# Mutating a minibinder against a DUF2846 domain-containing protein

The target is a DUF2846 domain-containing protein from Rhodospirillales, possibly a single domain of it.

Target sequence: MRRLLALALLLLVSACYQVDGDVVPLSSSVRVEGVRDGLYRRPDGVEVRVHWNEADKVYDVVAPGSEQGRGGTARAQRVASGLYLVQYMDVTRLALLARMDGSDMVLMAPNKDAEPRLLKAHGLGLKPGPINGLLGSGGMARNFFKDLAASGDFAEGGRMTFVK

Starting binder, a 76-residue helical minibinder: SEAEEDTAAYFRELLSNLSPEKRRKARDFVRDYLGGDADVDGLDDDDERLLRFLYTIFAFNPAAPEILQEVLDASE

Here is the predicted structure of the unmutated complex.
Amino acid sequence: MRRLLALALLLLVSACYQVDGDVVPLSSSVRVEGVRDGLYRRPDGVEVRVHWNEADKVYDVVAPGSEQGRGGTARAQRVASGLYLVQYMDVTRLALLARMDGSDMVLMAPNKDAEPRLLKAHGLGLKPGPINGLLGSGGMARNFFKDLAASGDFAEGGRMTFVK
Amino acid sequence: SEAEEDTAAYFRELLSNLSPEKRRKARDFVRDYLGGDADVDGLDDDDERLLRFLYTIFAFNPAAPEILQEVLDASE
Repeated sequence: MRRLLALALLLLVSACYQVDGDVVPLSSSVRVEGVRDGLYRRPDGVEVRVHWNEADKVYDVVAPGSEQGRGGTARAQRVASGLYLVQYMDVTRLALLARMDGSDMVLMAPNKDAEPRLLKAHGLGLKPGPINGLLGSGGMARNFFKDLAASGDFAEGGRMTFVK
Repeated sequence: SEAEEDTAAYFRELLSNLSPEKRRKARDFVRDYLGGDADVDGLDDDDERLLRFLYTIFAFNPAAPEILQEVLDASE
């Protein structure tokens, strides 16, 4: 039971990278077409509330029952038709590609051969860990994700299901 | 496996930069998390940055709590 769940969540982890720099600058942050404000369920069953904050041009991402204003934020910019580069920002800074499938947010992971090729092409290092890190600037990471998006060399790595 | 050893090495480095008090808090949190007793709602407090960080890692990597516990036990 735990081994099967861990395997599924490891696929989700391969869609995300820790990146210290600004991968999505605030000036580039936009509302994502198809994302509804509301409650989303992660593959591990944890639910998060997502709300577009127009004044700050970010998504508020908070745990259910949290007081207003607690939790992290997410910035998103369009990098291809229907494909968004997202940076989640809390005590960790995670970057990932996402697309919408109906009301669900699908996280896209680089295919096995694409990751090392694109890391090399953009001069990025990889720090292995429980969530892998990209070693380089936010701009280098952004270009990595833009080329990943343009290449199409990725697959569904995880999904956040809209609840209500 | 290689992924598990990468995670263990990450945690050894993380713990090596923590004070004894923070290592004790991490040990208590991972023990409580694995026992189903961790107070995850209290992690929204800014004073608990380390524990919020660990909780985020645990949410994205379900093998991480047991690996962290093993690393902490080995450092005893």

The site took in the target's Leu9 and Leu12 in a helix, Leu94 in a strand, and the loops spanning Asp90 to Thr92 and Lys127 to Ile131. The binder met it mainly with helices 1 and 3.

All structures and binding changes here were computed predictions, and none was measured. Each mutant was built on, and compared with, the best design so far. Mutated residues are the binder's, and the residues they touched are the target's.

## Tyr10 to Trp and Phe53 to Leu

Tyr10 in helix 1 lay against Lys127, Gly129 and Pro130, and Phe53 in helix 3 against Thr92. On this prediction, the pair strengthened binding, and both were kept.

Trp10 covered Gly129 and Pro130, plausibly a good surface for a broad ring, while Leu53 still met Thr92. The binder shifted, loosening from the target's helix but gaining hydrogen bonds from Tyr33 to target Asp44 and from Tyr55 to target Arg42, the latter involving backbone.

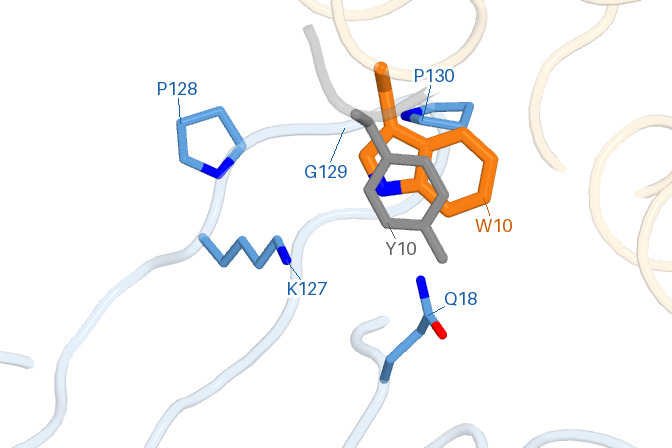
Tyr10 to Trp near target Gly129 and Pro130, with the old side chain gray, the new one orange and target residues blue. Each close-up shows one of several predicted models, with close polar atoms joined by dashes; the text counts only contacts that most of the models share.

## Glu4 to Trp and Pro62 to Phe

Glu4 in helix 1 had no lasting contact, while Pro62, in the loop after helix 3, rested on Leu10. The binding outlook was strongly negative, and the mutant was dropped.

No reliable binding position emerged. Losing proline's rigidity may have disturbed the loop, though either bulky ring could have interfered.

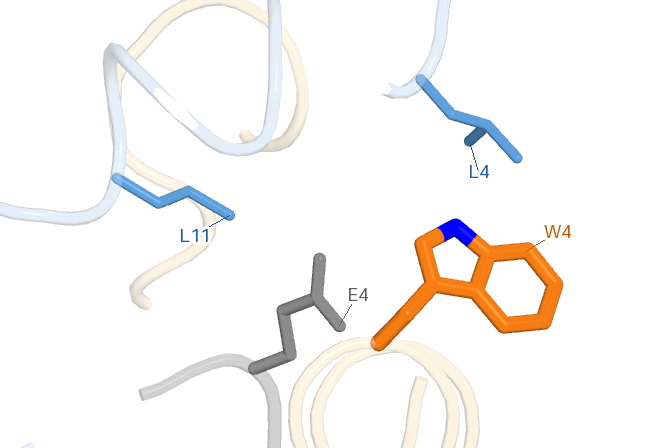
Glu4 to Trp, overlaid on the earlier pose, near target Leu4 and Leu11.

## Arg52 to Glu and Asn61 to Phe

Arg52 in helix 3 formed a salt bridge with Asp90, hydrogen-bonded to Gly71's backbone and touched Val91. The loop residue Asn61 hydrogen-bonded to Pro130's backbone. With both mutations in, predicted affinity was far lower.

The complex became uncertain. Glutamate would probably repel Asp90, and phenylalanine's side chain cannot donate a hydrogen bond.

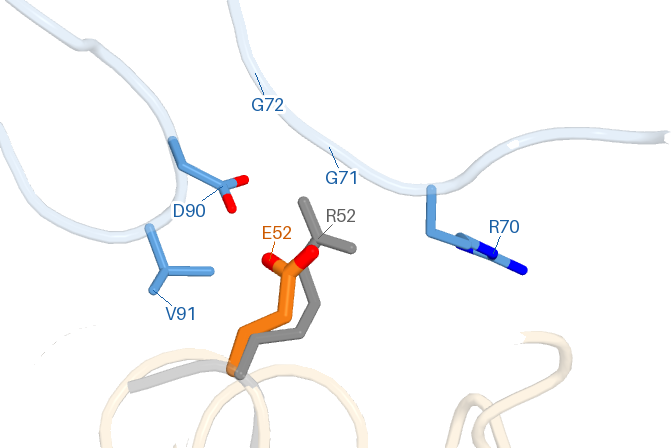
Arg52 to Glu, overlaid on the earlier pose, near target Gly71, Asp90 and Val91.

## Asp41 to Glu and Phe60 to Tyr

Asp41, in a loop, touched Ser66, and Phe60 in helix 3 nestled among Cys16, Leu94, Leu107 and Ile131. The modelled mutant underperformed the best design so far.

Glu41 lost its contact, and Tyr60 retained only Cys16. A hydroxyl may be costly in such a greasy pocket.

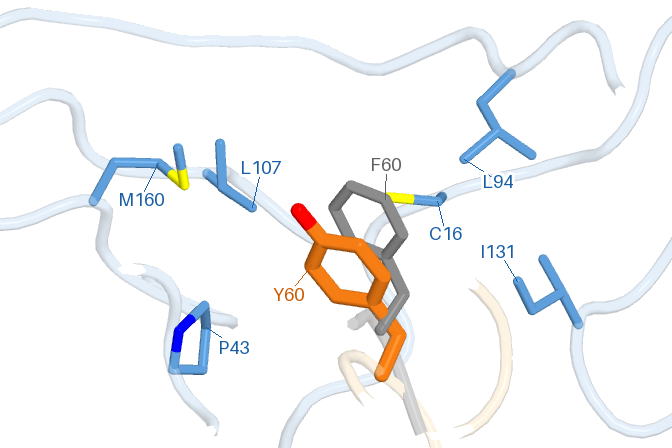
Phe60 to Tyr near target Cys16, Leu94, Leu107 and Ile131.

## Val40 to Met, Asp41 to Leu and Glu66 to Asp

In the loop, Val40 grazed Arg70 and Asp41 touched Ser66; Glu66 in helix 4 had no steady partner. On this prediction, binding was about the same, and the mutations were left out.

Leu41 still met Ser66, while Met40 and Asp66 had no lasting contacts. The binder shifted and its Leu53 left Thr92. The mutated positions seemed peripheral.

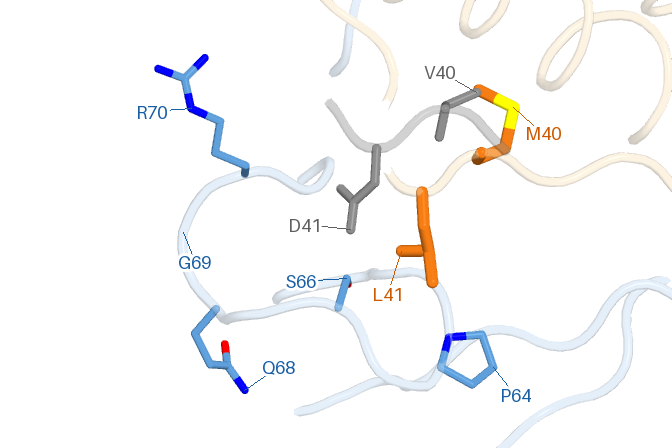
Asp41 to Leu and Val40 to Met near target Ser66 and Arg70.

## Phe58 to Leu and Ala63 to Asp

Phe58 in helix 3 brushed Arg42 and Asp44, and Ala63 in helix 4 brushed Leu7. The computed outlook was strongly negative.

Leu58 lost contact, and Asp63 grazed Leu10. The binder moved, losing the hydrogen bonds from its Tyr33 and Tyr55, although its Ala59 gained a backbone one to target Arg42. Phe58 may have braced the binder, or a charge may have suited the target's leucines poorly.

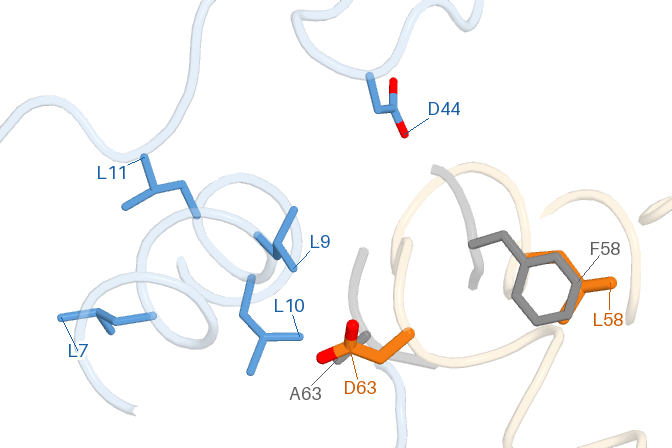
Ala63 to Asp and Phe58 to Leu near target Leu7, Leu10 and Asp44.

## Ala3 to Glu, Trp10 to Tyr and Leu53 to Phe

Ala3 in helix 1 had no steady contact, Trp10 covered Gly129 and Pro130, and Leu53 met Thr92. Once these mutations were in, expected affinity was lower.

Glu3 reached Leu10, Tyr10 held the same partners, and Phe53 added Val91. Contacts did not explain the decline, but it fitted a preference for the Trp10 and Leu53 pair, with Glu3's share unknown.

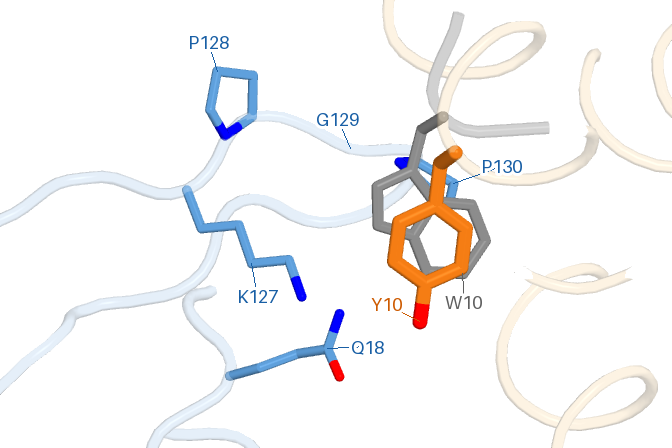
Trp10 to Tyr near target Gly129 and Pro130.

## Asp6 to Asn and Ala63 to Ser

Asp6 in helix 1 lay against Pro128, and Ala63 skimmed Leu7. The mutant roughly matched the best design so far in predicted binding and was set aside.

Asn6 stayed on Pro128, and Ser63 had no lasting contact. The charge at position 6 appeared dispensable.

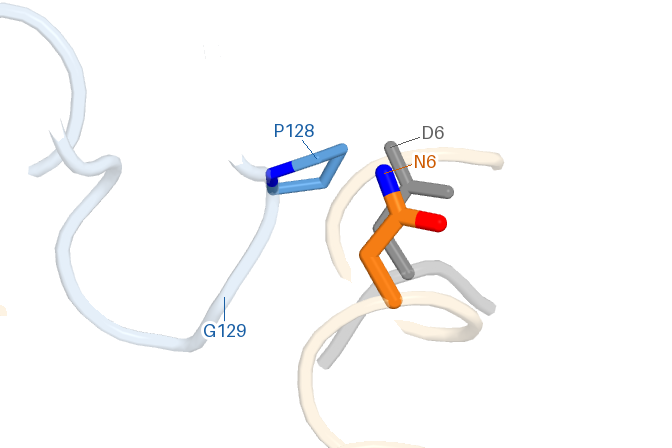
Asp6 to Asn near target Pro128 and Gly129.

## Asp41 to Gln and Arg52 to Tyr

Asp41 touched Ser66, and Arg52 engaged Gly71, Asp90 and Val91. On this prediction, the mutations weakened binding.

Gln41 kept Ser66. Tyr52 leaned on Arg70 and Val91 without the salt bridge or hydrogen bond, and the binder's Leu53, Tyr55 and Phe60 also lost contacts. Arginine's polar interactions had probably steadied helix 3.

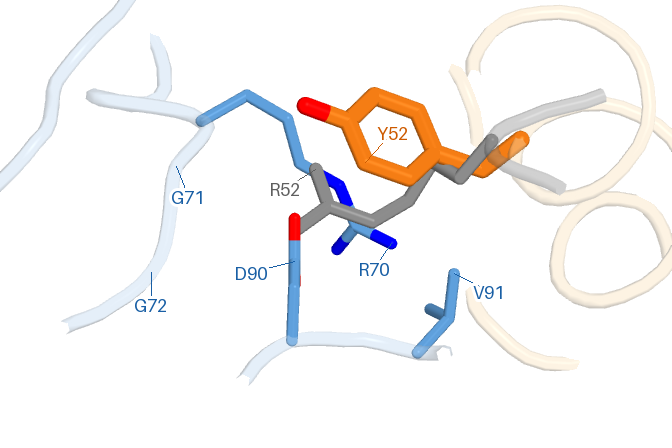
Arg52 to Tyr near target Arg70, Gly71, Asp90 and Val91.

## Leu53 to Asn and Asn61 to Glu

Leu53 rested on Thr92, and Asn61 hydrogen-bonded to Pro130's backbone. The modelled outlook was sharply negative.

No dependable pose was found. Glutamate cannot donate a hydrogen bond to a backbone carbonyl, and asparagine favors helices less than leucine does, so either could have contributed.

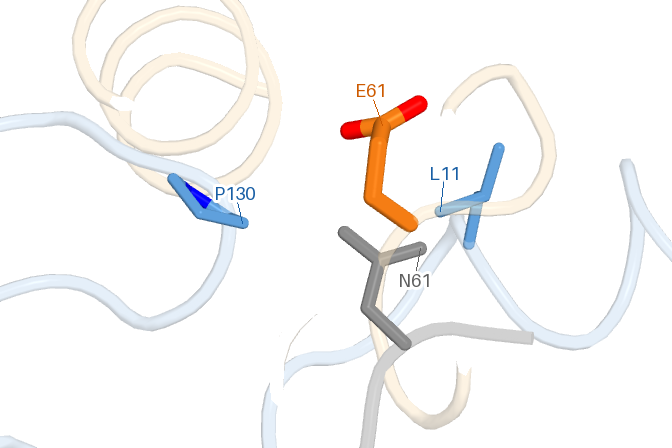
Asn61 to Glu, overlaid on the earlier pose, near target Leu11 and Pro130.

## Phe60 to Asp and Glu66 to Asp

Phe60 sat among Cys16, Leu94, Leu107 and Ile131, while Glu66 had no steady partner. With aspartate at both positions, computed affinity was far lower.

The binder found no trustworthy placement. Asp66 had been tolerated earlier, so a charge in the hydrophobic pocket was the likelier cause.

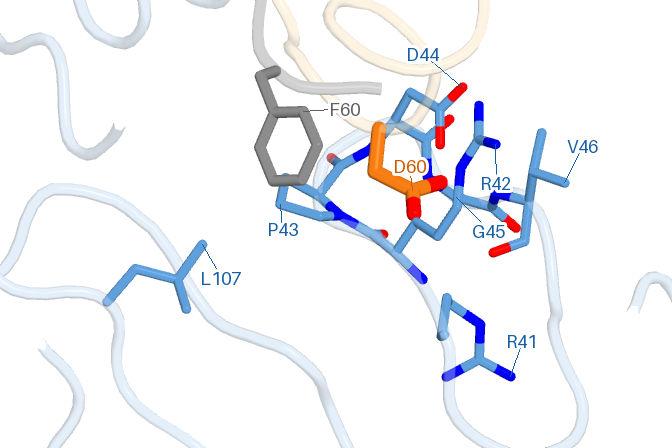
Phe60 to Asp, overlaid on the earlier pose, near target Arg42, Val46 and Leu107.

## Arg52 to Ile and Ala59 to Glu

Arg52 bridged to Asp90 and touched Gly71 and Val91; Ala59, further along helix 3, met Arg42. The mutant was predicted to fall far short of the best design so far.

Its position was unresolved. Isoleucine cannot reproduce arginine's polar bonds, and any attraction between Glu59 and target Arg42 apparently did not compensate.

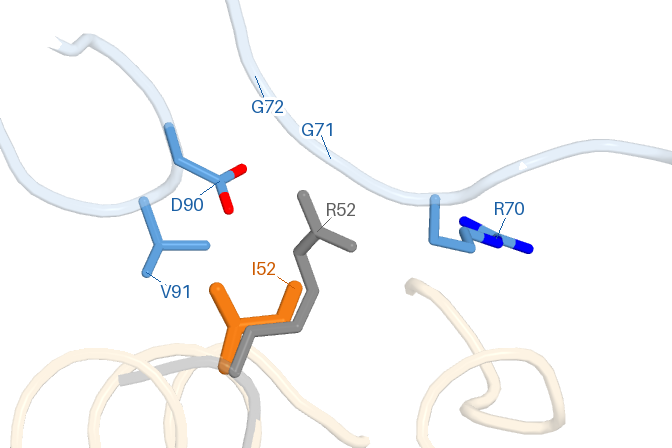
Arg52 to Ile, overlaid on the earlier pose, near target Gly71, Asp90 and Val91.

## Asp6 to Val, Thr7 to Ser and Lys25 to Ile

In helix 1, Asp6 touched Pro128 and Thr7 touched Pro130; Lys25 in helix 2 had no lasting contact. On this prediction, binding grew stronger, and all three were carried forward.

Val6 spanned Pro128 and Gly129, Ser7 stayed on Pro130, and Ile25 remained unengaged. The binder's Arg52 now also pressed against Gly71, and its Thr56 reached Leu94. Nonpolar valine may suit the proline-rich loop, though its effect was not isolated.

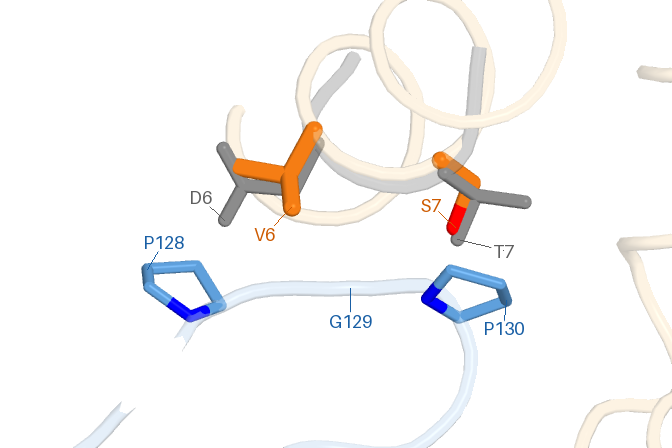
Asp6 to Val and Thr7 to Ser near target Pro128, Gly129 and Pro130.

## Glu48 to Gln, Phe60 to Tyr and Pro62 to Leu

Glu48 in helix 3 grazed Arg70, Phe60 occupied its hydrophobic pocket, and Pro62 now had no steady contact. The predicted outlook was very poor.

No convincing complex formed. Tyr60 and the loss of Pro62 had each featured in earlier setbacks, so pocket fit and loop shape were both suspects.

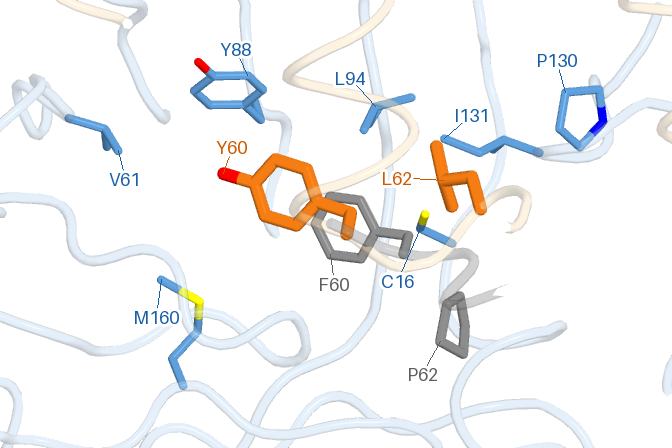
Phe60 to Tyr and Pro62 to Leu, overlaid on the earlier pose, near target Cys16, Leu94 and Ile131.

## Asp44 to Ser and Ala59 to Leu

The binder's Asp44, in a loop, had no lasting contact, and Ala59 met Arg42. Once both mutations were in, predicted affinity was higher, and they were retained.

Ser44 stayed unengaged, while Leu59 reached Val48 and Tyr88, probably filling hydrophobic space that alanine left empty. The binder shifted: its Phe58 and Leu59 formed backbone hydrogen bonds with target Arg42, the bonds from its Tyr33 and Tyr55 disappeared, and its Thr56 settled against Tyr88 and Thr92.

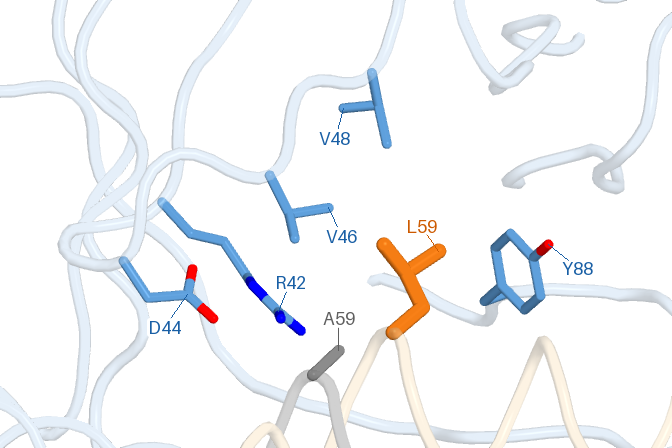
Ala59 to Leu near target Arg42, Val48 and Tyr88.

## Arg23 to Lys and Asp39 to Ser

Arg23 in helix 2 had no steady partner, and the loop residue Asp39 brushed Arg70. The modelled mutant was about level with the best design so far and was not kept.

Neither new residue held a contact. The binder's Glu48 gained a salt bridge with Arg70, perhaps too exposed to add much.

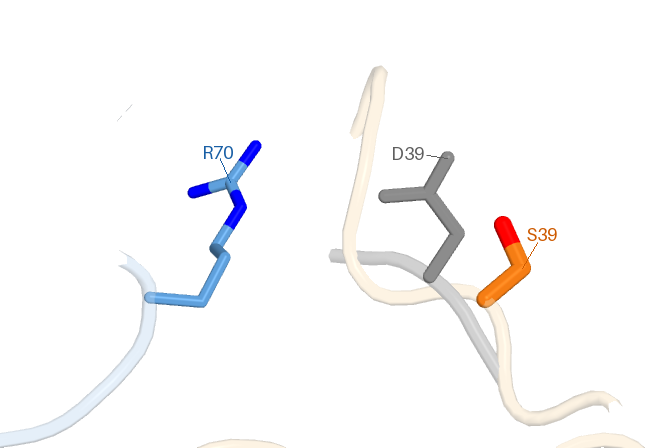
Asp39 to Ser near target Arg70.

## Trp10 to Leu and Val40 to Tyr

Trp10 covered Gly129 and Pro130, and Val40 now rested on Arg70. On this prediction, binding became much weaker.

No reliable pose remained. Leucine lacks the flat face that tryptophan and tyrosine laid on the target loop, though Tyr40 might also have crowded Arg70.

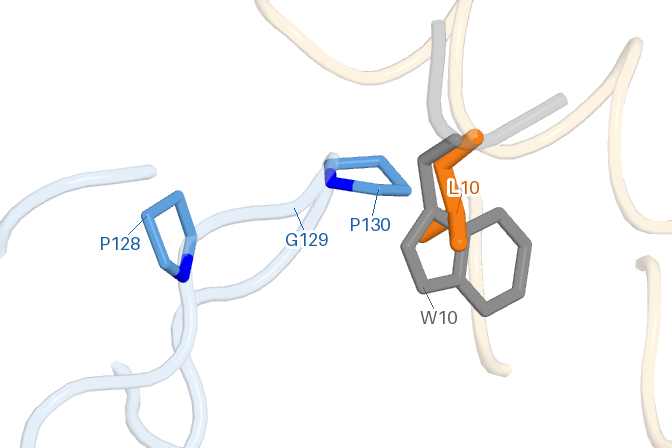
Trp10 to Leu, overlaid on the earlier pose, near target Gly129 and Pro130.

## Glu48 to Lys, Tyr55 to Gly and Leu68 to Ala

Tyr55 in helix 3 leaned on Arg70; Glu48 and, in helix 4, Leu68 had no lasting target contacts. The computed outlook was strongly negative.

The binder could not be placed with confidence. Glycine may have destabilized helix 3, Lys48 may have repelled target Arg70, and Ala68 may have loosened the binder's core.

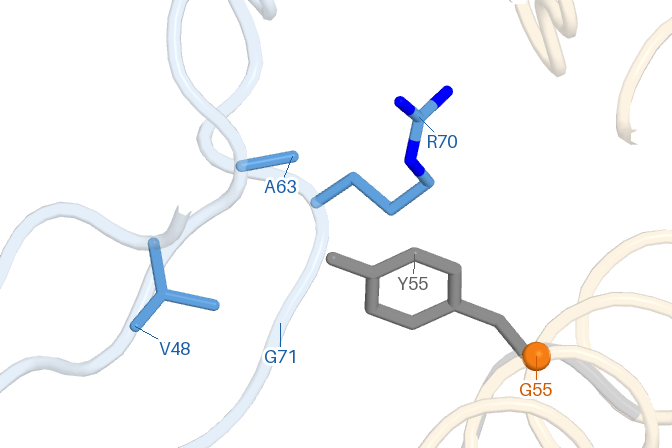
Tyr55 to Gly, overlaid on the earlier pose, near target Val48 and Arg70.

## Ser7 to Thr, Leu53 to Arg and Tyr55 to Leu

Ser7 touched Pro130, Leu53 touched Thr92, and Tyr55 touched Arg70. With these mutations in, expected affinity was essentially unchanged, and they were not adopted.

Thr7 kept Pro130, Arg53 skimmed Val91 and Thr92, and Leu55 grazed target Ala63. The binder's Arg52 moved its hydrogen bond from Gly71's backbone to Arg70's, and its Phe11 and Leu59 lost contact with Pro130 and Val48, respectively. The mutated positions seemed to allow some variety.

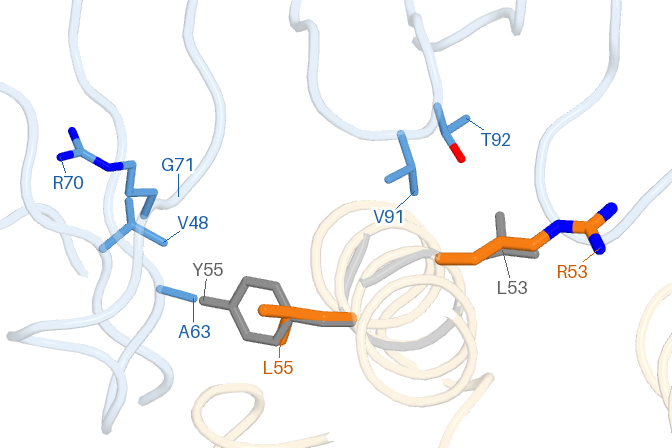
Tyr55 to Leu and Leu53 to Arg near target Ala63, Arg70, Val91 and Thr92.

## The final design

The best design overall carried Asp6 to Val, Thr7 to Ser, Tyr10 to Trp, Lys25 to Ile, Asp44 to Ser, Phe53 to Leu and Ala59 to Leu. It was predicted to bind far better than the starting binder, with a confidently modelled interface.

Final sequence: SEAEEVSAAWFRELLSNLSPEKRRIARDFVRDYLGGDADVDGLSDDDERLLRLLYTIFLFNPAAPEILQEVLDASE

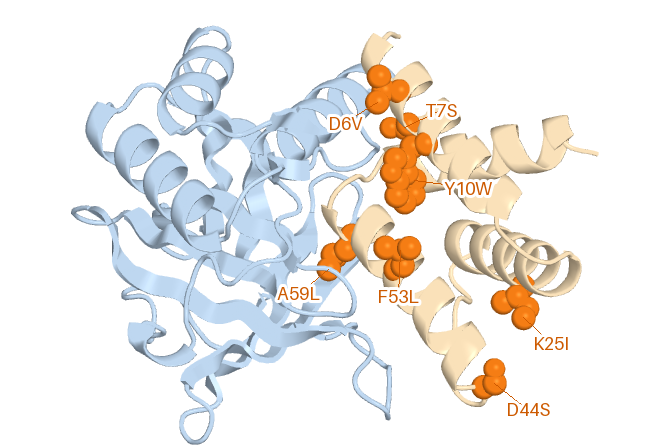
The final complex, with the target pale blue, the binder pale orange and side chains that differ from the start as orange spheres.

## What the target wants from a binder

Although mutations were always tested in groups, the predictions favored a hydrophobic center on helix 3: Phe60 against target Cys16, Tyr88 and Leu94, and Leu59 against target Val48 and Tyr88. Around it they favored hydrogen-bond donors, with Arg52 pairing with target Asp90 and Asn61 bonding to the backbone of target Pro130. On helix 1, they favored aromatic Trp10 and nonpolar Val6 over the target's Pro128 to Pro130 loop.

Binder positions 7, 41, 53 and 55 appeared more forgiving. The predictions argued against replacing Arg52, Asn61 or Pro62, adding a hydroxyl or charge at position 60, losing the ring at position 10, or putting glycine into helix 3.